# Mutating a minibinder against a single-stranded DNA-binding protein

The target is the single-stranded DNA-binding protein of Pedobacter.

Target sequence: MKNSKNSLQLVGFAGSDPKIFNLESGKRMAKLSIAVNDSYRDSEGKSKTHWFDLIFWNNKMSLVEDIVKKGTKFSIKGSLTTQTFTDKDQKTVTKTAIVVNHLEIVSPEQEEE

Starting binder: MEEAEEIVEEFLEARLKDGGDFMEPFAEASIGLWALLEQAEEEGDEERLRRAKRYADQLNDRRDAWLEENEAEED

Predicted starting complex, target first:
């Protein structure tokens, strides 16, 4: 029950190359932003771009490291979380990220209409 | 960012006695860890970065153990 309440899928483009953290165990963690274009267009024909931060865990980092680059189109499924922190200046900082549990590269040839 | 560290530590010290829900607490811990990693890098504090990476290893171990026990699909 609980997992079905926090599940999302996004398709978008990598905003940068992934940032890889090499852990002491030899495992890796990655951070990446995804740019998702809104399907809605305003009266001028412009759409908005939404940016989300992604966190990748596990030993299946080869796809992220080797294939995902700035501009790569990809799909993810994951869980959204938001946390609020108080920094050293007593200022509220809110971070929102998606913890990814599935990633798939989207081939441009696969899209028709 | 002491709250981010507390969130990670509470997850690592907790057991799944409270109902066995793993994914939501893990996601919350993951974002706390991300904040620790970014702050350590921004400040150039190598000791804090190493500490954050040790937290990351512990979180990863907990996720791997949960996946193995629950036979969840892994991406």

Every structure and outcome here comes from a model's prediction, and none from an experiment.

## D21K, E38P, D61T and E74Y

Up, down or flat: where do D21K, E38P, D61T and E74Y send predicted binding? Far down, so the starting binder remains our working design.

The mutations remove salt bridges from binder Glu38 to target Lys31 and Lys95, and from binder Asp61 to target Lys27. Proline may also distort the binder's second helix. The mutant cannot be placed reliably on the target, and no single mutation can be blamed.

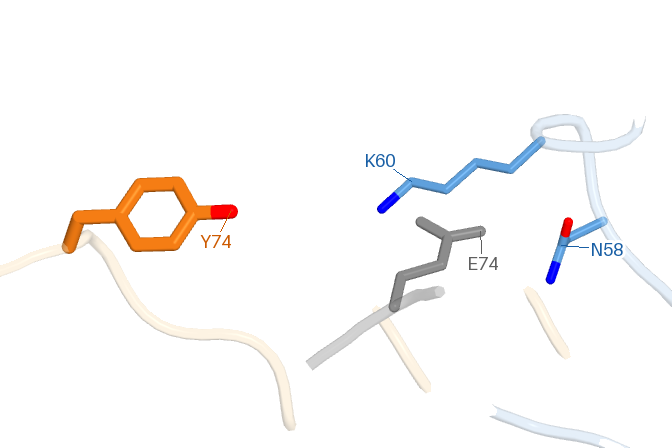
E74Y laid onto the earlier pose near target Asn58 and Lys60, with the old side chain gray, the new one orange and target residues blue. Dashes in these pictures mark polar contacts in a single prediction; the description keeps to bonds found in a majority of the models.

## A35N, L37F and E41P

Were the binder to carry A35N, L37F and E41P, how would it fare? Likely far worse than the working design.

Binder Ala35 rests against target Phe85 and Lys95, and binder Leu37 against target Phe21 and Met29, so larger residues may crowd both sites. Proline removes binder Glu41's salt bridge to target Lys19 and could bend the helix.

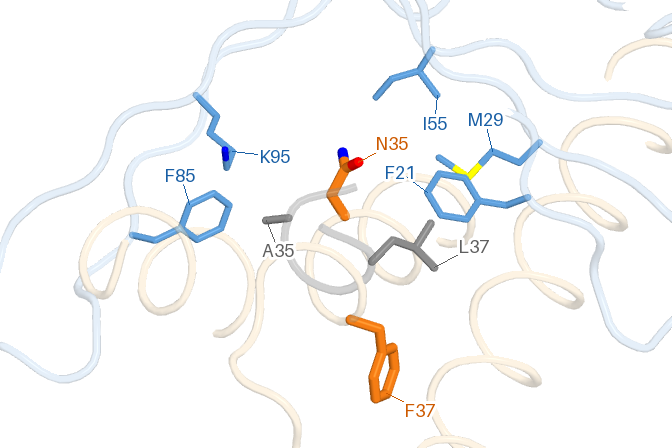
A35N and L37F overlaid on the earlier pose, with target Phe21, Met29, Phe85 and Lys95.

## I31N, L33D and A56W

Do I31N, L33D and A56W sacrifice binding strength? Yes, predicted strength falls.

Binder Ile31 lies across the target strands bearing Thr81 and Ala97, while binder Leu33 and Ala56 both meet target Trp57. No dependable pose emerges, but polar replacements plausibly spoil this packing, and tryptophan may not fit where alanine does.

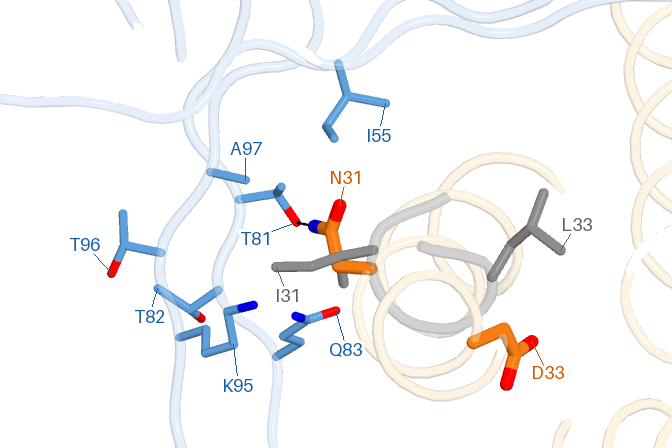
I31N and L33D with target Ile55, Thr81, Gln83, Lys95 and Ala97.

## A27Q and K53W

Are A27Q and K53W harmful or helpful? Very harmful, the prediction suggests.

Binder Ala27 tucks against target Thr81 and Val99, where glutamine may lack room. Binder Lys53 hydrogen-bonds to the backbone of target Asn22, a reach that rigid tryptophan might not reproduce.

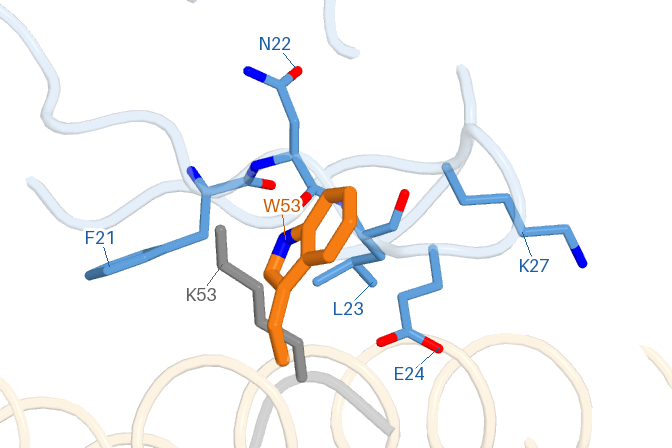
K53W on the earlier pose, beside target Phe21, Asn22, Leu23 and Glu24.

## E28D

Would E28D be a step backward? No, it is a predicted step forward, and it joins the working design.

In the second helix, binder Glu28 simply leans on target Gln83, whereas Asp28 hydrogen-bonds to target Thr81 and Gln83. The charge is unchanged, so the shorter side chain probably positions its carboxylate better for these polar partners. The gain comes even though binder Asp61 loses its salt bridge to target Lys27.

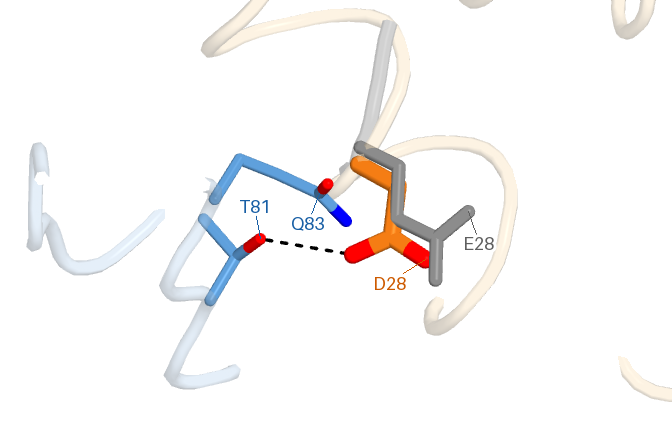
E28D with target Thr81 and Gln83.

## E38Y, L49I and E74D

True or false: E38Y, L49I and E74D would boost affinity. False; predicted affinity drops sharply.

Binder Leu49 and Glu74 only graze the target in the working design. Suspicion therefore falls on binder position 38, where neutral tyrosine cannot replace the salt bridges to target Lys31 and Lys95, though that mutation is not isolated.

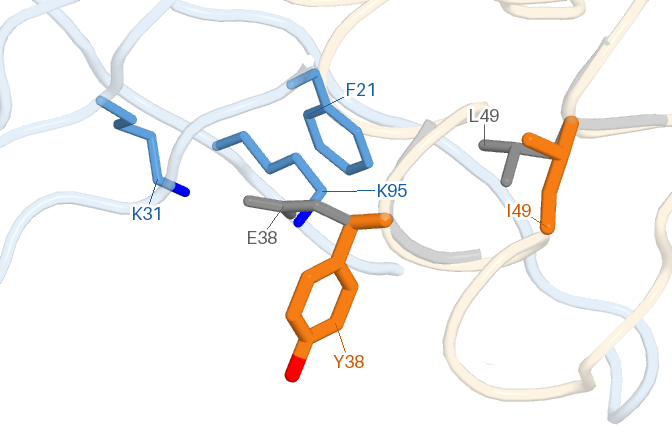
E38Y and L49I on the earlier pose, with target Phe21, Lys31 and Lys95.

## E41M

Does E41M move modelled binding up, down or nowhere? Steeply down.

Binder Glu41 pairs with target Lys19 while lying against target Phe21. Methionine could still offer packing, but it has no charge, and the mutant finds no convincing pose. Since this mutation stands alone, it is good reason to infer that the salt bridge matters.

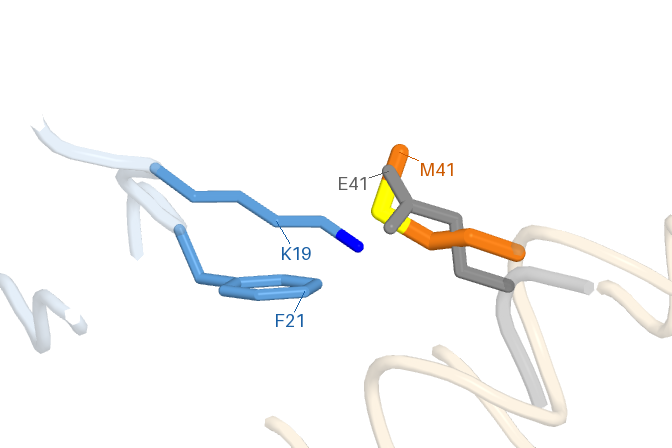
E41M with target Lys19 and Phe21.

## D21T and N60K

How would a binder with D21T and N60K compare with the working design? It would likely do much worse.

Binder Asp21, in a loop, hydrogen-bonds to target Asn3, and binder Asn60 sits against target Trp57. Threonine may lose the hydrogen bond, while lysine could be repelled by nearby target Lys27.

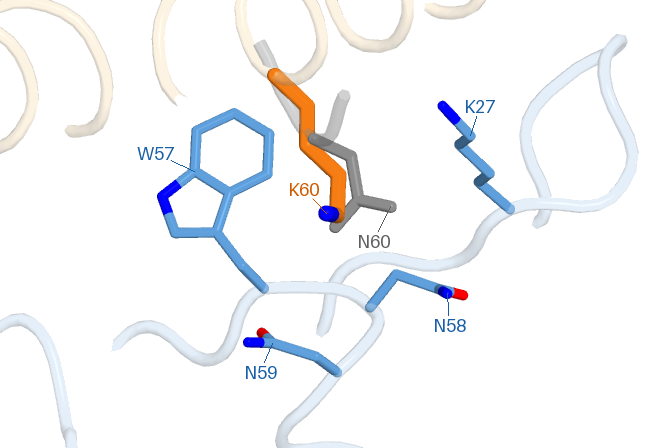
N60K among target Lys27, Trp57, Asn58 and Asn59.

## G32A

Does G32A cost binding strength? No, computed strength is about preserved, and the working design keeps glycine.

Binder Gly32 just brushes target Phe85, and alanine's methyl group packs against that ring. Meanwhile binder Ile7 loses contact with target Gln83, so gain and loss may cancel.

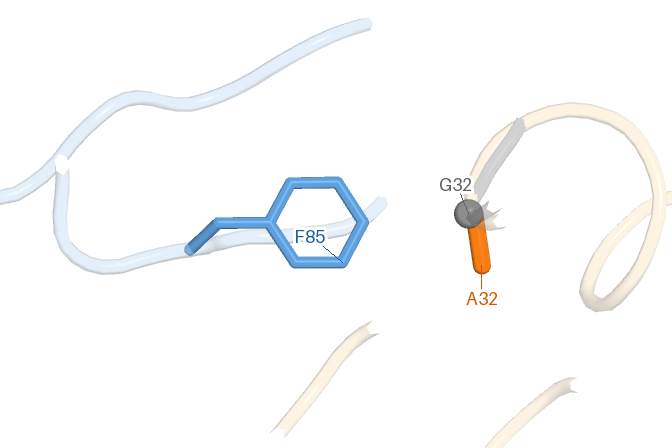
G32A beside target Phe85.

## M23S, W34R and R63L

Do M23S, W34R and R63L help or harm? Apparently they do great harm to predicted binding.

Binder Trp34 spreads over target Lys19, Phe21, Met29, Ala30, Lys31 and Ile55. Arginine would replace that broad aromatic surface with a positive charge near lysines. It is the leading suspect, although binder Met23 and Arg63 also have partners, target Asn101 and Trp57 respectively.

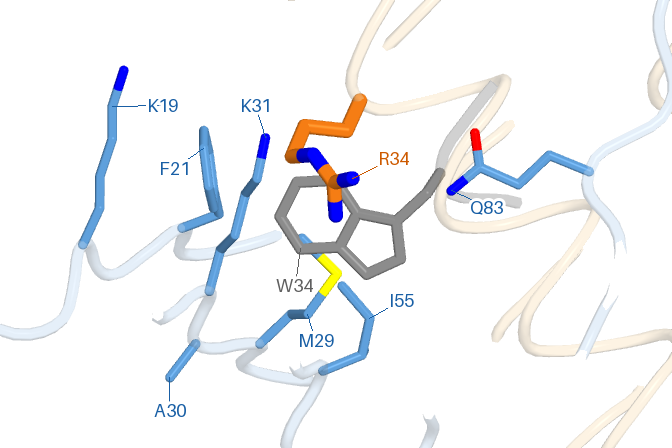
W34R with target Lys19, Phe21, Met29, Lys31 and Ile55.

## L33F and A56D

Would L33F and A56D set the binder back? Yes, modelled binding worsens greatly.

Binder Leu33 and Ala56 together cover a hydrophobic patch formed by target Leu23, Met29 and Trp57. Burying aspartate there would probably be costly, and phenylalanine may be too bulky.

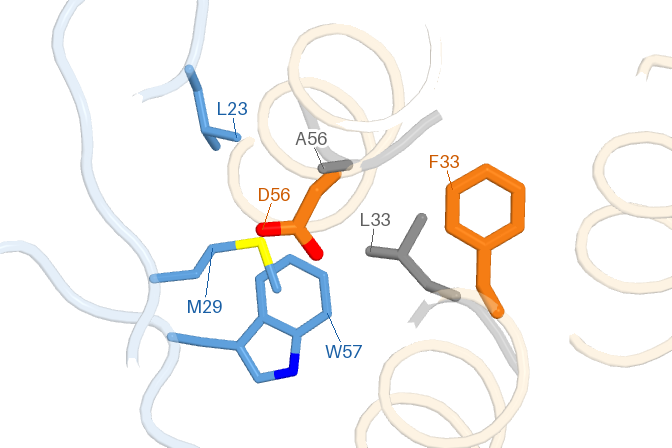
A56D and L33F on the earlier pose, against target Leu23, Met29 and Trp57.

## L59M and E73A

True or false: L59M and E73A would raise affinity. False; predicted affinity stays about level, and the pair is not adopted.

Binder Met59 meets target Trp57 as leucine does, a seemingly even exchange of hydrophobic side chains. Binder Ala73 gives up only faint contact with target Asn101 and His102.

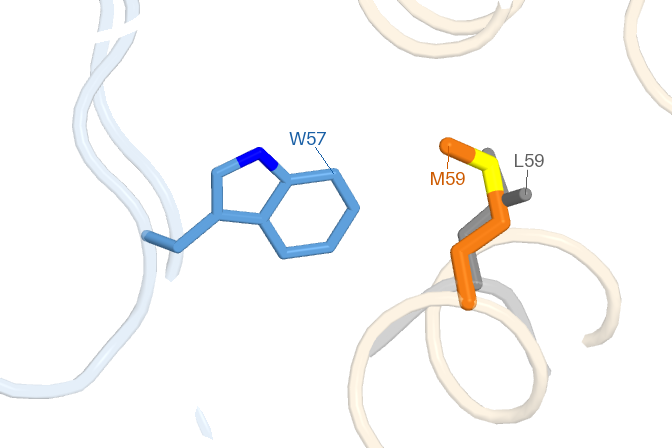
L59M beside target Trp57.

## E3Q, L33F and E41M

Up, down or flat for E3Q, L33F and E41M? Predicted binding goes far down.

E41M again removes the charge facing target Lys19 and could explain the fall by itself. We therefore learn little about altering binder Glu3, which hydrogen-bonds to target Thr86, or enlarging binder Leu33.

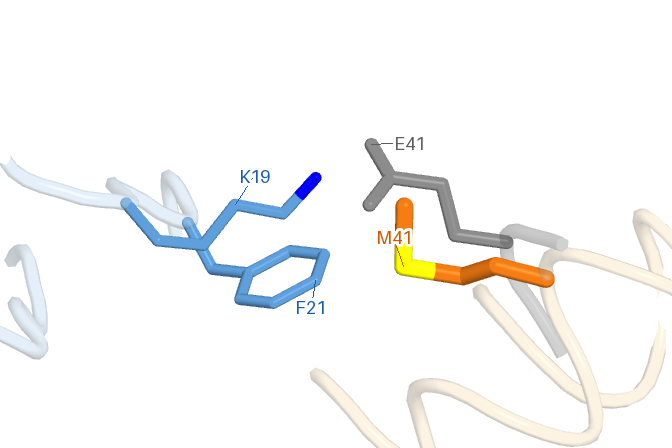
E41M overlaid on the earlier pose, near target Lys19 and Phe21.

## E24Y, F26M and R63E

With E24Y, F26M and R63E, how would the binder fare? Likely worse than the working design.

Binder Phe26 spans target Trp57 and Val99, but methionine keeps only the tryptophan contact. Binder Glu63 still meets that ring, and binder Tyr24 hardly engages. The pose also shifts: the first helix gains packing, including binder Val8 on target Phe85, while binder Glu3 loses a hydrogen bond to target Thr86. New contacts need not mean a better fit.

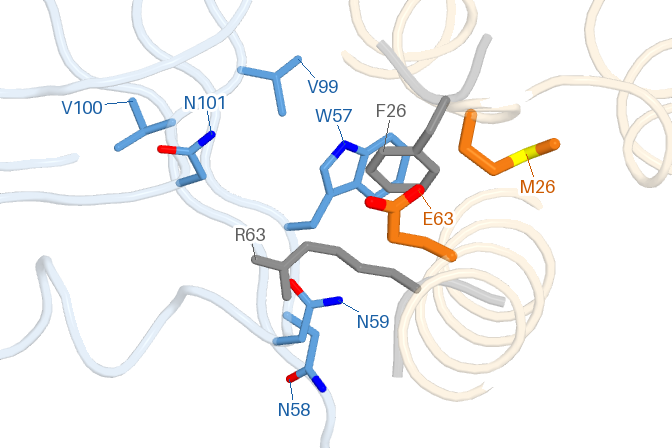
R63E and F26M with target Trp57, Asn59, Val99 and Asn101.

## W34K and L49Y

Do W34K and L49Y give up binding strength? Yes, a great deal, by prediction.

Binder Leu49 merely skims target Phe21, so losing the extensive packing of binder Trp34 seems the likelier cause. Lysine, like arginine earlier, brings positive charge toward target Lys19 and Lys31, and neither mutant has a trustworthy pose.

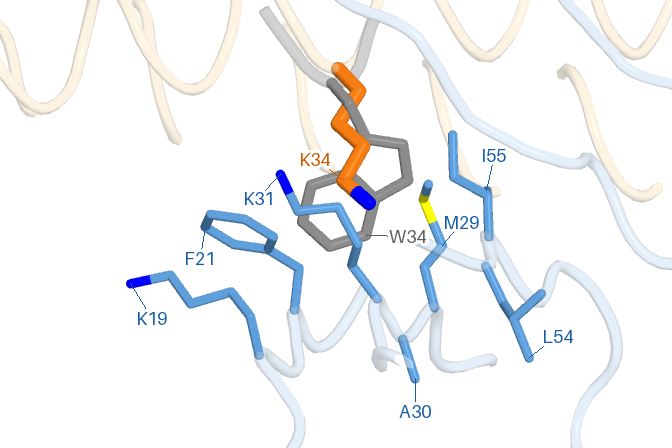
W34K on the earlier pose, among target Lys19, Phe21, Met29, Lys31 and Ile55.

## I31L, A56G and E73A

Harmful or helpful: I31L, A56G and E73A? Helpful, the model suggests, and all three enter the working design.

Binder Leu31 keeps target Thr81, Gln83 and Lys95 but releases Thr96 and Ala97. Binder Gly56 scarcely reaches target Leu23 and Trp57, and binder Ala73 has no steady partner. These local losses do not explain the gain. It may come from a subtle resettling, since binder Glu24, Ser30 and Glu38 now pack against target Asn6, Val99 and Phe21 respectively, although some other packing disappears.

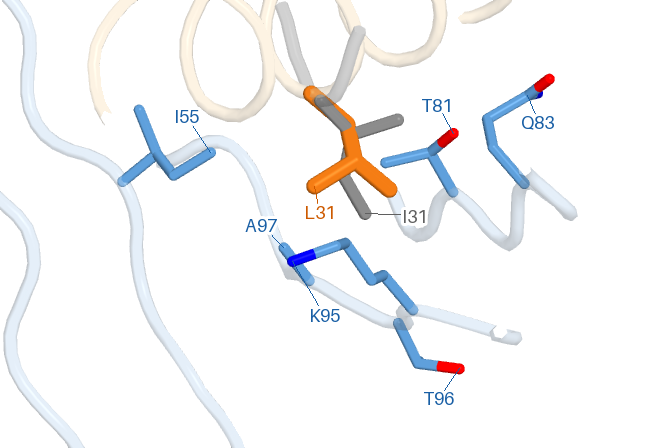
I31L with target Thr81, Gln83, Lys95, Thr96 and Ala97.

## M23N and R63M

Would M23N and R63M be a step backward? No, predicted binding improves, and both are carried forward.

Binder position 23 stays at the fringe, near target Ser79 and Asn101, where a polar residue may be more comfortable. Binder Met63 lies against target Trp57 as arginine does, but without the charge. The contacts change too little to explain the gain or credit either mutation.

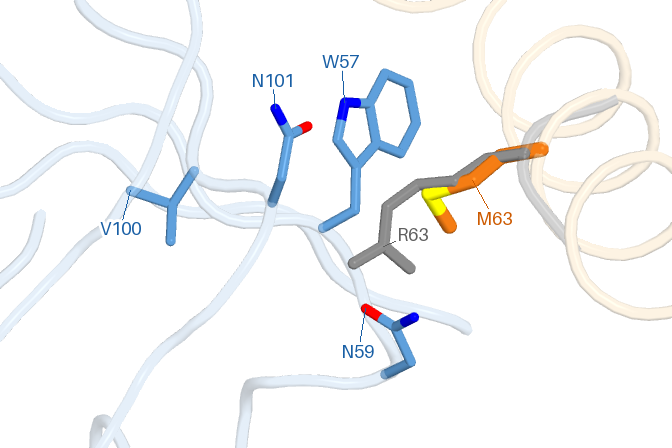
R63M with target Trp57, Asn59, Val100 and Asn101.

## E3D, N23M, Q39E and G56A

True or false: E3D, N23M, Q39E and G56A would increase affinity. False; computed affinity goes down.

Binder Glu3 rests on target Phe85 and hydrogen-bonds to Thr86, while the shorter aspartate hardly reaches either. Binder Met23 and Glu39 make only glancing contacts. Binder Ala56 regains its packing with target Leu23 and Trp57, but binder Glu38 loses target Phe21. Lost reach at position 3 is one plausible cause among several.

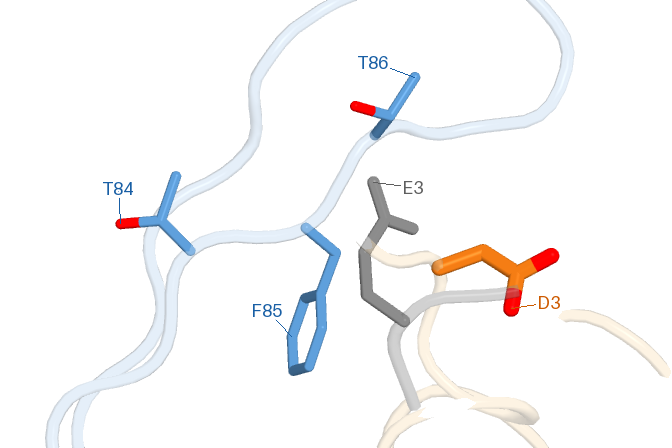
E3D beside target Thr84, Phe85 and Thr86.

## G20D, E24A, A40F and E42R

Which way do G20D, E24A, A40F and E42R move predicted binding: up, down or flat? Up, and the working design takes all four.

Binder positions 20, 40 and 42 have no lasting target contact before or after. Binder Ala24 retains only a trace of glutamate's contact with target Asn6, and binder Asp21 loses target Ser4. The contacts leave this gain unexplained; an effect on the binder's own fold or charge is possible.

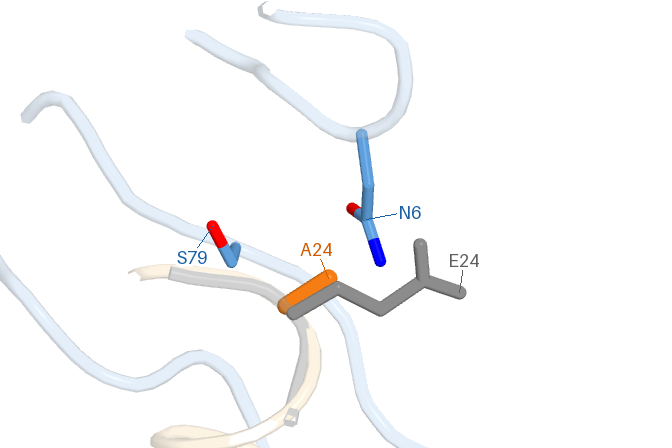
E24A near target Asn6 and Ser79.

## The design with G20D, M23N, E24A, E28D, I31L, A40F, E42R, A56G, R63M and E73A

This working design is the best overall. It is predicted to bind far better than the starting binder, with a confidently modelled interface.

Final sequence: MEEAEEIVEEFLEARLKDGDDFNAPFADASLGLWALLEQFEREGDEERLRRAKRYGDQLNDRMDAWLEENEAAED

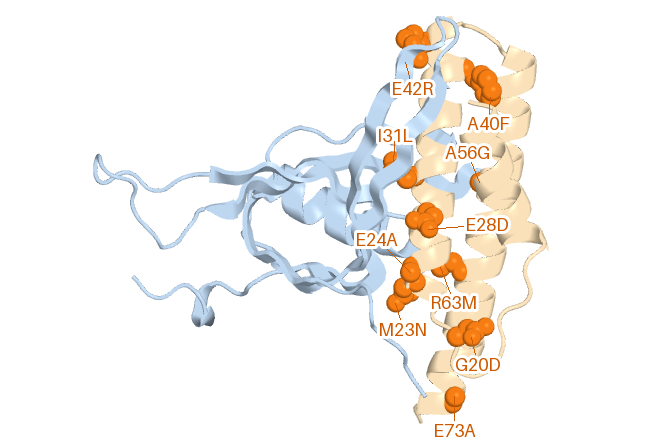
The whole final complex, with the target pale blue, the binder pale orange and side chains that differ from the start as orange spheres.

What, then, does this target want? Along the binder's second helix, the predictions favor a broad aromatic residue, Trp34, over target Phe21, Met29 and Ile55. They also favor acidic Glu38 and Glu41 facing target Lys31, Lys95 and Lys19, and short Asp28 hydrogen-bonding to target Thr81 and Gln83. The evidence is cleanest at positions 28 and 41, each mutated alone.

Around target Trp57, they favor uncharged packing from binder Phe26, Leu33, Asn60 and Met63, with either leucine or methionine at 59. The best design also keeps small residues at binder positions 27, 35 and 56, an aliphatic one at 31, and Glu3 long enough to reach target Thr86. Its Lys53 and Asp57 hold the target backbone from Asn22 to Ser25. These preferences are less certain, since they rest on grouped mutations or on contacts alone.

The predictions argue against prolines in the second helix, positive charge in place of Trp34, aspartate against the target's hydrophobic patch, and removing the carboxylates that meet its lysines from positions 38 and 41.